# A minibinder for a PTS sugar transporter subunit IIB

Our starting design is a 64-residue minibinder whose three helices sit against subunit IIB of a PTS sugar transporter from Erysipelotrichaceae.

The binder begins as: MSEEEAIQEYVLLLIALYKEGKISSDTLRKIFEKVAKATDPRRNFRILMEELEEVIEDKKEREQ

The target is: MICDIRIDDRLIHGQVVGCWVPQYSIDKIVVIDDELLTDKDRKVVLRFGCPEKVDLSFHSAGKTAEILLKGKDEGHRVMLLARKPKAILDMVKAGYVVKKITVGNMSPHNSTDIHIKGTTYISHEDLSNFKELLNYGVEIIMQFKPSDTPENLKTYFENS

Predicted structure:
């Protein structure tokens, strides 16, 4: 069962591990990130941050879509985690149907010159990919921690 | 920065010191294991140590 599809530029950090993983009783995290597939150092670091009882795996968007279309999430409580909307968009383009995604944190850095709301700072490429996700019918919610009121970002993307 | 993020940066620094030749692979393994046990004593060390060995092997191969 896919319990959460989340964008967070820090991937595995305190809010994910301390709040969202317990909130959804997650037993498996799939990180969808092409660059991490060849970054052995970062994989070690991310596994270090992952709770012992949570299985952690790393896949491309295409491989993730393949696995999920075969029903391999059955019997698990799965979080899909990406740094950017591109990974989710590529998974959708590969045929996996996504109804909702949640944006946790997208911090400002050199290439993020668009402030959407709260802790969501994005590049023009991110904006284009979010708009494409909206065109696929994906609901896009901002919620950093479970106690926050979830907020739909559709109008913010459309007005940018 | 969260405590989890700080620990992750510390581990990344340990790997960098190893890659710069400032500590041996044996020293890296010892320190890494101590940090892992100190942060979560119920951690599954087998998988974590297997992934660290891949980092060590990758460095040895690149030095060819």
């Amino acid at each position: 069962m896919i319990c959460d599809i989340r964008i967070d530029d820090r991937l595995i950090h305190g809010q994910v591990v301390g709040c969202w993983v317990p909130q959804y009783s997650i037993d498996k995290i799939v990180v969808i990130d092409d660059e991490l597939l060849t970054d052995k150092d970062r994989k070690v670091v991310l596994r270090f941050g992952c709770p012992e009882k949570v299985d952690l795996s790393f896949h491309s968007a295409g491989k993730t879509a393949e696995i999920l279309l075969k029903g391999k999430d059955e019997g698990h409580r799965v979080m899909l985690l990406a740094r950017k909307p591109k990974a989710i968009l590529d998974m959708v383009k590969a045929g996996y149907v996504v109804k909702k995604i949640t944006v946790g944190n997208m911090s400002p850095h050199n290439s993020t010159d668009i402030h959407i709301k709260g802790t969501t700072y994005i590049s023009h490429e991110d904006l284009s990919n979010f708009k494409e996700l909206l065109n696929y019918g994906v609901e896009i919610i901002m919620q950093f921690k479970p106690s926050d009121t979830p907020e739909n970002l559709k109008t913010y993307f459309e007005n940018s | 920065m969260s405590e989890e993020e700080a620990i992750q940066e510390y581990v990344l620094l340990l790997i960098a010191l190893y890659k710069e030749g400032k500590i041996s692979s044996d020293t890296l393994r010892k320190i890494f294991e101590k940090v892992a046990k100190a942060t979560d004593p119920r951690r599954n060390f087998r998988i974590l140590m297997e992934e660290l060995e891949e980092v060590i092997e990758d460095k040895k191969e690149r030095e060819q």

Side chains from all three binder helices, including Val11, Phe32, Ala36 and Leu48, gather around the target's Phe48 and the nearby Val44 and Val45. Around this hydrophobic patch lie salt bridges: binder Glu5 pairs with target Arg10, Lys19 with Asp41, Glu51 with Arg47, and Asp58 with Lys40.

Every structure and binding change we discuss is computed by a model, and none is measured. We compare each variant with the parent sequence, the best design up to that point.

## N44K

We begin with N44K, which is predicted to weaken binding. Asn44, in the binder's loop between helices 2 and 3, only grazes target Glu52. Lysine might seem a natural partner for that acid, but the model cannot place this variant reliably, so we have no contacts to explain the result.

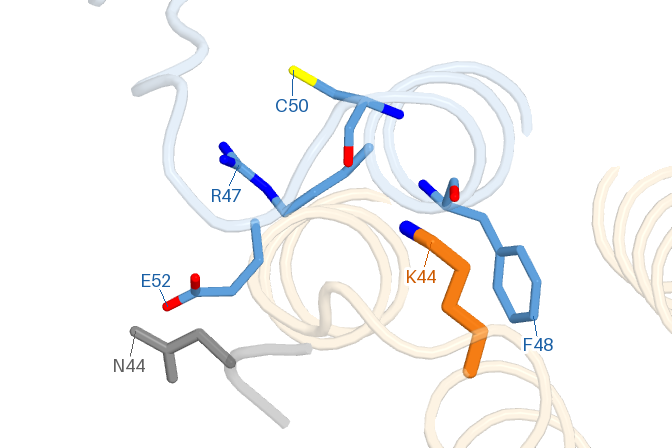
N44K is laid onto the parent's pose near target Phe48 and Glu52, with the old side chain gray, the new one orange and target residues blue. Here and below, any dashes link polar atoms that lie close in one sampled model; the discussion ignores those that don't recur across predictions.

## E51K

E51K, in helix 3, is expected to be a weaker binder. The parent's glutamate lies against target Arg47 and forms a salt bridge with it. The variant's pose is uncertain, but replacing that attraction with a pair of positive charges is a plausible cause.

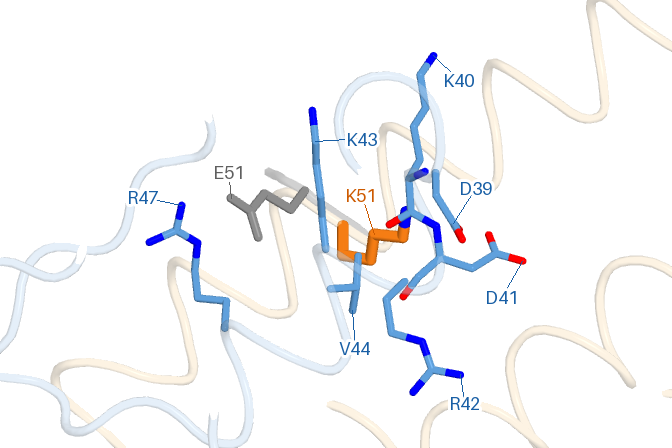
E51K is overlaid on the parent's pose beside target Val44 and Arg47.

## A36Y/N44K/L48V

Together, A36Y/N44K/L48V give a predicted loss. In the parent, binder Ala36 and Leu48 both touch target Phe48, and Leu48 also meets Arg47. No dependable pose emerges for the variant. Since N44K is unfavorable alone, we cannot judge the other two mutations here.

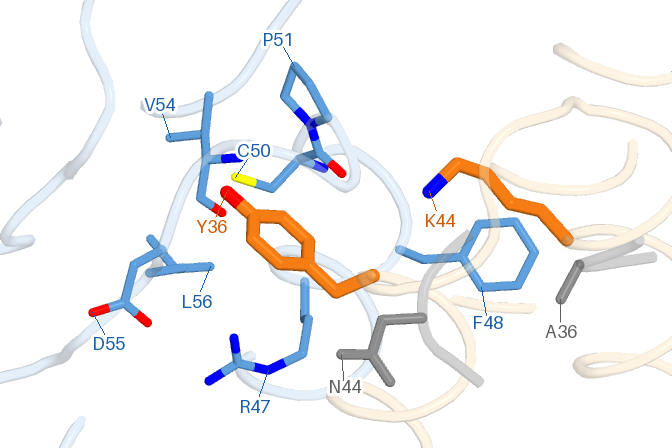
A36Y and N44K are superimposed on the parent's pose near target Arg47, Phe48 and Pro51.

## L52F

With L52F, the design is less likely to bind, by the model. Leu52 in helix 3 only brushes target Val44. A rigid ring could crowd the binder's own helices, but without a trustworthy pose that remains a guess.

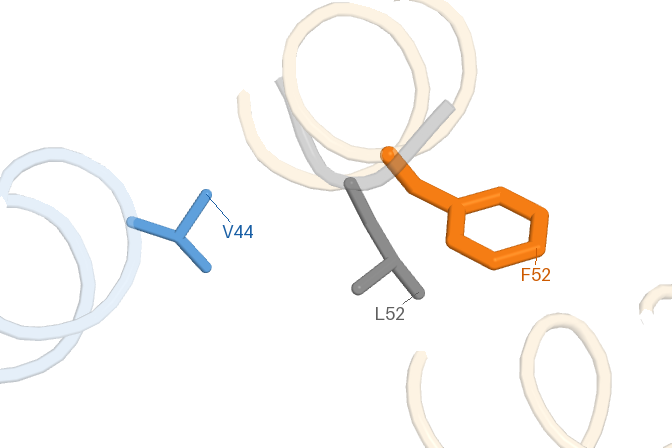
L52F is shown with target Val44.

## E4Y/P41R/D58E

E4Y/P41R/D58E is predicted to strengthen binding greatly, and it becomes the parent sequence. In helix 1, Glu4 hardly reaches target Gly14, whereas Tyr4 lays its ring against Val17 and Gly49. In the loop, Pro41 has no lasting target contact, while Arg41 rests on target Phe48 and hydrogen-bonds to its backbone. In helix 3, Glu58 still touches target Lys40, but loses the salt bridge and sits near the like-charged Asp41.

The neighboring loop residues engage differently too. Binder Arg43 gives up its hydrogen bond to the Phe48 backbone and, along with Arg42 and Asn44, bonds to target Glu52. Added hydrophobic surface and a better anchored loop could both help, but this variant cannot divide the credit.

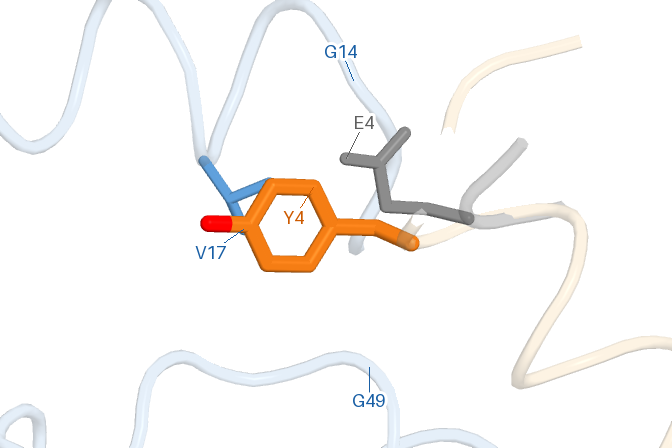
E4Y is shown with target Gly14, Val17 and Gly49.

## V11A

V11A leaves predicted binding essentially unchanged, so we keep valine. This helix 1 side chain touches target Val45 and Phe48, and alanine retains only Phe48. The extra reach seems dispensable, perhaps because binder Gln8 and Leu12 also cover Val45.

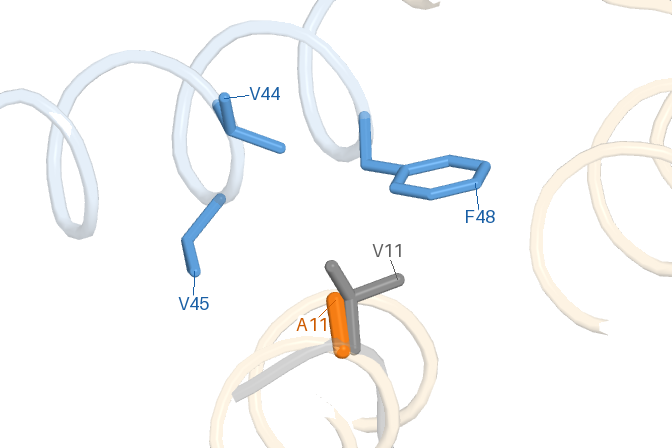
V11A appears beside target Val44, Val45 and Phe48.

## E58D

Reverting position 58 with E58D makes no real difference to predicted binding, and Glu58 stays. Aspartate still touches target Lys40, without the close approach to Asp41. This suggests that the earlier gain comes from Tyr4, Arg41 or both.

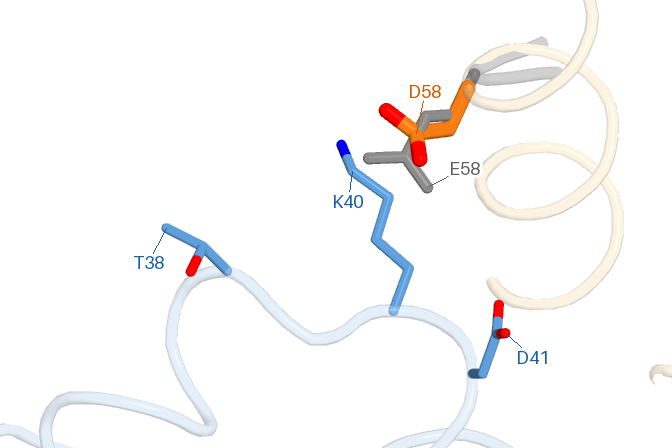
E58D is drawn with target Lys40 and Asp41.

## N44M

N44M is expected to be a much weaker binder. In this parent, Asn44 lies against target Glu52 and hydrogen-bonds to both its backbone and its side chain. Methionine lacks the amide that supports such a network, which may be why the model finds no convincing placement for the variant.

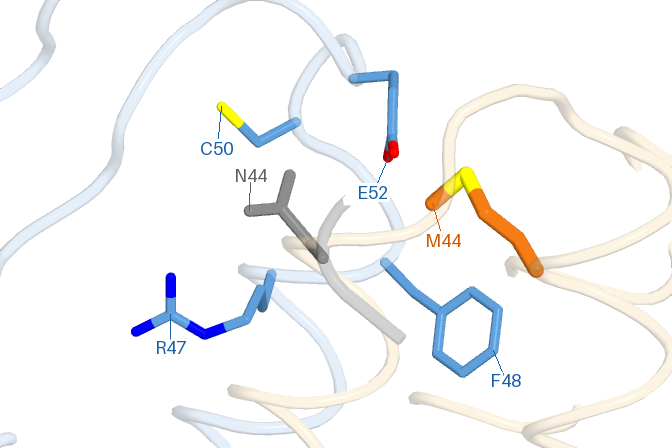
N44M is laid onto the parent's pose near target Cys50 and Glu52.

## R43D

Next door, R43D brings a predicted loss. Arg43 contacts target Glu52 and forms a salt bridge with Asp55. Aspartate keeps a hydrogen bond through its own backbone, but loses the bridge and puts negative charge beside Glu52. Binder Asn44 also loses hydrogen bonds to Glu52. This acidic stretch of the target apparently prefers a positive partner at 43.

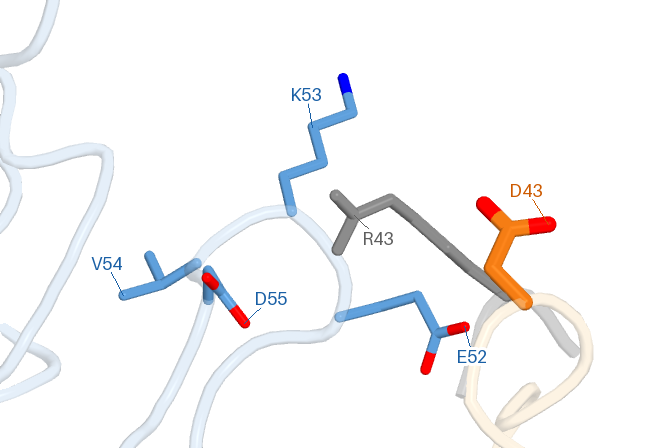
R43D is shown with target Glu52 and Asp55.

## E58N

E58N is about as likely to bind as its parent, by the model, and is not carried forward. Asparagine keeps the contact with target Lys40 and removes the like-charge pairing with Asp41. With glutamate, aspartate and asparagine faring alike, charge seems to matter little here.

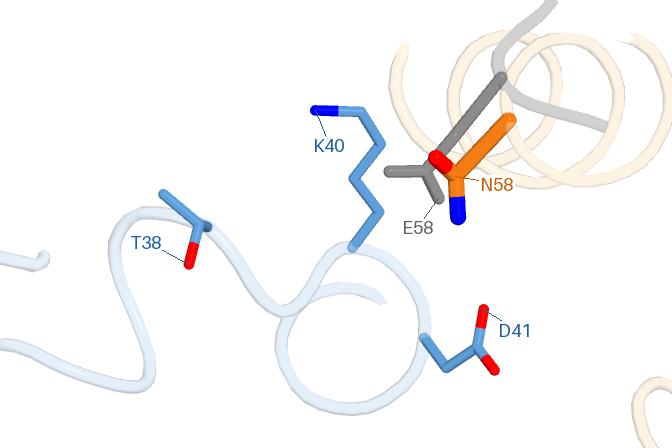
E58N appears with target Lys40 and Asp41.

## A36F

The model predicts that A36F, in helix 2, weakens binding. Both side chains touch target Phe48, but with phenylalanine, binder Arg41 no longer rests on that residue and Asn44 loses its bond to the Glu52 backbone. The bulky ring may disturb the neighboring loop.

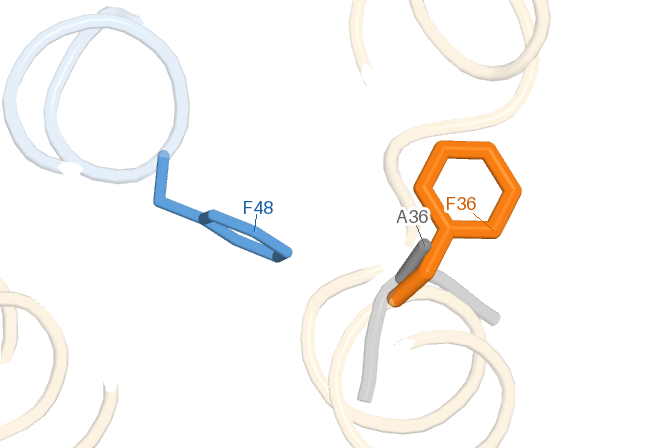
A36F is drawn beside target Phe48.

## L48G

For L48G, predicted binding holds about level, and leucine stays. Leu48 in helix 3 lies against target Arg47 and Phe48, which glycine scarcely reaches. Meanwhile, binder Val11 picks up target Val44, and binder Asn44 trades hydrogen bonds with Glu52 for one to the Cys50 backbone. These adjustments may offset the missing side chain.

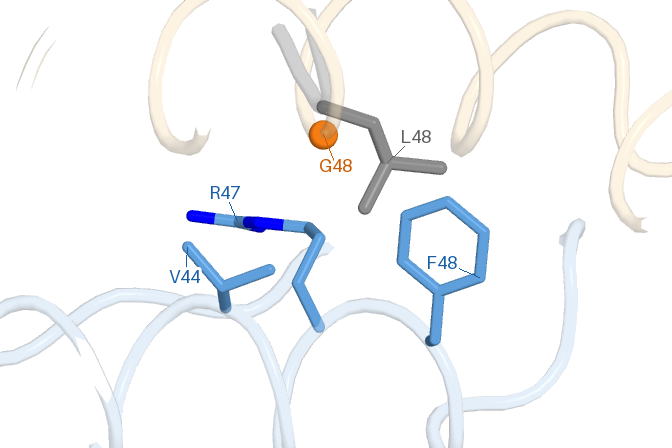
L48G is shown with target Val44, Arg47 and Phe48.

## R41L

R41L is expected to bind more weakly. Leucine preserves the contact with target Phe48, but its side chain cannot donate arginine's hydrogen bond to that residue's backbone. We can infer that this loop position benefits from a polar tip, and that hydrophobic contact alone falls short.

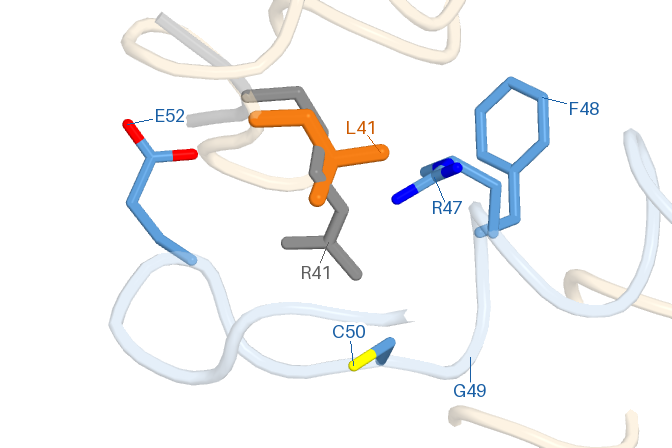
R41L is shown among target Phe48, Gly49 and Cys50.

## E51Y

E51Y produces a predicted loss. Tyrosine gives up the salt bridge with target Arg47, instead touching Lys40, Asp41 and Val44 and hydrogen-bonding to Asp41. In helix 1, binder Val11 loses target Phe48 and Ile15 loses target Val44. The new contacts apparently fail to repay those sacrificed.

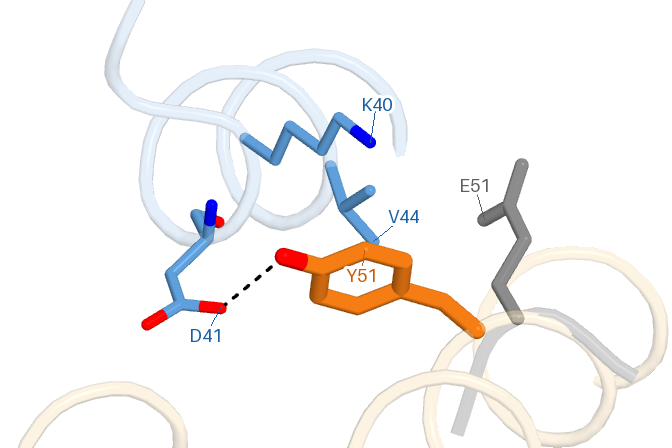
E51Y is shown with target Lys40, Asp41 and Val44, with the parent laid onto the new pose.

## E5D/V35L/N44K

The combination E5D/V35L/N44K is far less likely to bind, by the model. Asp5 keeps the salt bridge with target Arg10 and adds a hydrogen bond to the Gly14 backbone. Leu35 touches target Phe48, as valine does. Lys44 replaces asparagine's hydrogen bonds to target Glu52 with a salt bridge. The pose shifts, and binder Ile15 and Ala36 lose hydrophobic contacts. The earlier results at position 44 make N44K a suspect, though it is not isolated here.

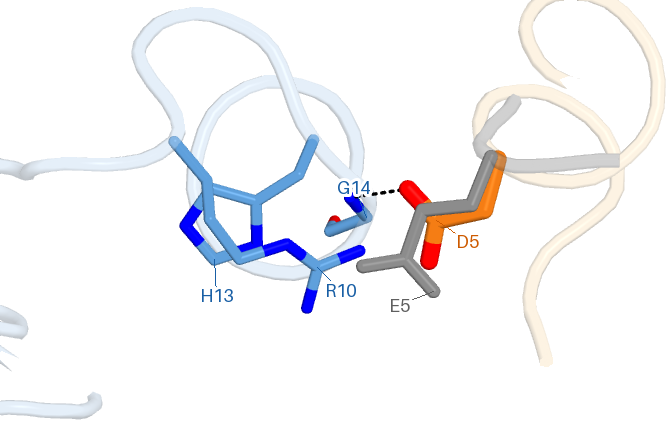
E5D is drawn with target Arg10, His13 and Gly14.

## F32A

F32A is predicted to strengthen binding, and we carry it forward. Phe32 in helix 2 presses against target Val44 and Phe48, while alanine only skims Phe48. Binder Arg41 also stops resting on Phe48. Lost contacts do not explain a gain, though the large ring may have been crowding the interface.

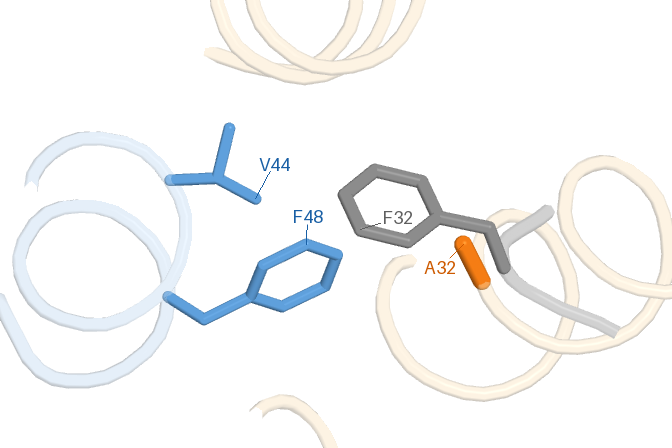
F32A appears beside target Val44 and Phe48.

## A36I

A36I gives a predicted gain and joins the parent sequence. Like alanine, isoleucine touches target Phe48. Binder Gln8 now reaches target Leu46 and Glu51 reaches target Val44, while Val11 and Ile15 lose some contacts. A branched aliphatic side chain may fit around Phe48 better than alanine or an aromatic ring. Remember, though, that phenylalanine was tested with Phe32 still present, so available room may also matter.

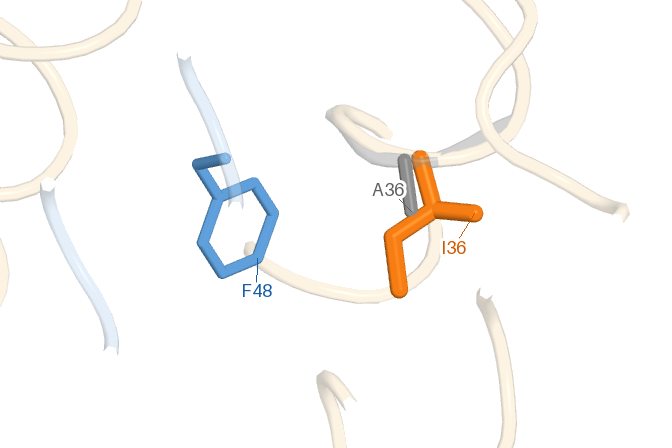
A36I is shown against target Phe48.

## E5F/E51D/E58D

With E5F/E51D/E58D, we see a large predicted loss. Phe5 gives up glutamate's salt bridge with target Arg10 and its contact with His13. Asp51 keeps the bridge to target Arg47, but no longer lies along it or Val44. Asp58 gains a bridge to target Lys40. Because E58D was neutral in an earlier parent, suspicion falls on positions 5 and 51, which we cannot separate.

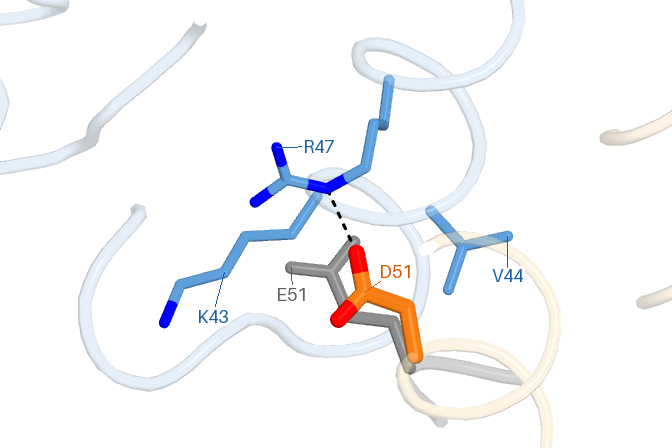
E51D is drawn with target Lys43, Val44 and Arg47.

## E51A

E51A is expected to be a far weaker binder. Glutamate rests against target Val44 and Arg47 and pairs with the arginine's charge, whereas alanine merely grazes Val44. Binder Glu58 also loses target Lys40. Along with the lysine and tyrosine variants, this suggests that the pairing with Arg47 is a key anchor.

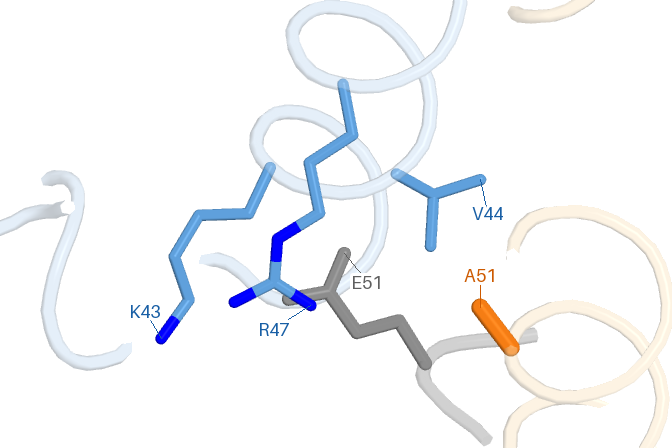
E51A appears with target Lys43, Val44 and Arg47.

## What this target wants from a binder

The best design overall carries E4Y/F32A/A36I/P41R/D58E. It has a confidently modelled interface and is expected to be a much stronger binder than the starting design.

Its sequence is: MSEYEAIQEYVLLLIALYKEGKISSDTLRKIAEKVIKATDRRRNFRILMEELEEVIEEKKEREQ

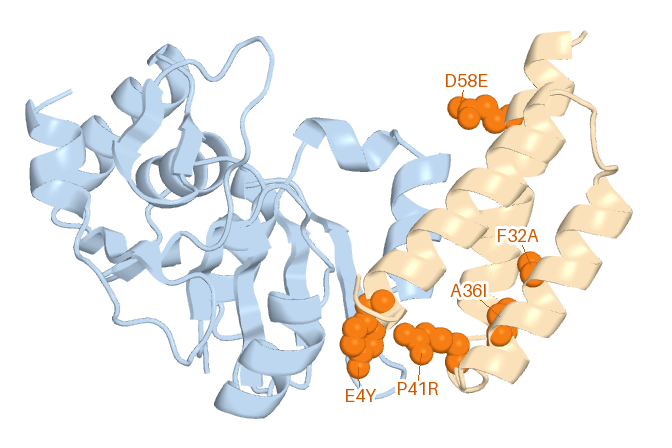
The whole final complex shows the target in pale blue and the binder in pale orange, with side chains that differ from the start as orange spheres.

The predictions favor a hydrophobic cradle of modest bulk around target Phe48, with alanine at binder position 32 and isoleucine at 36. Phenylalanine fares worse than alanine at both positions in the parents tested.

They also favor specific polar anchors. Binder Glu51 supplies reach and negative charge for target Arg47. In the loop, Arg41 donates hydrogen bonds to the target backbone at Phe48 and Cys50, Arg43 meets the acidic Glu52 and Asp55, and asparagine outperforms both lysine and methionine at 44. Binder Tyr4 against target Val17 and binder Glu5 against target Arg10 look worth keeping, although neither was tested alone.

Binder positions 11, 48 and 58 tolerate the single mutations tried there. What the predictions discourage is giving up Glu51, putting an acid at 43, replacing the polar side chains at 41 or 44 with hydrophobic ones, and adding aromatic bulk at 36 or 52.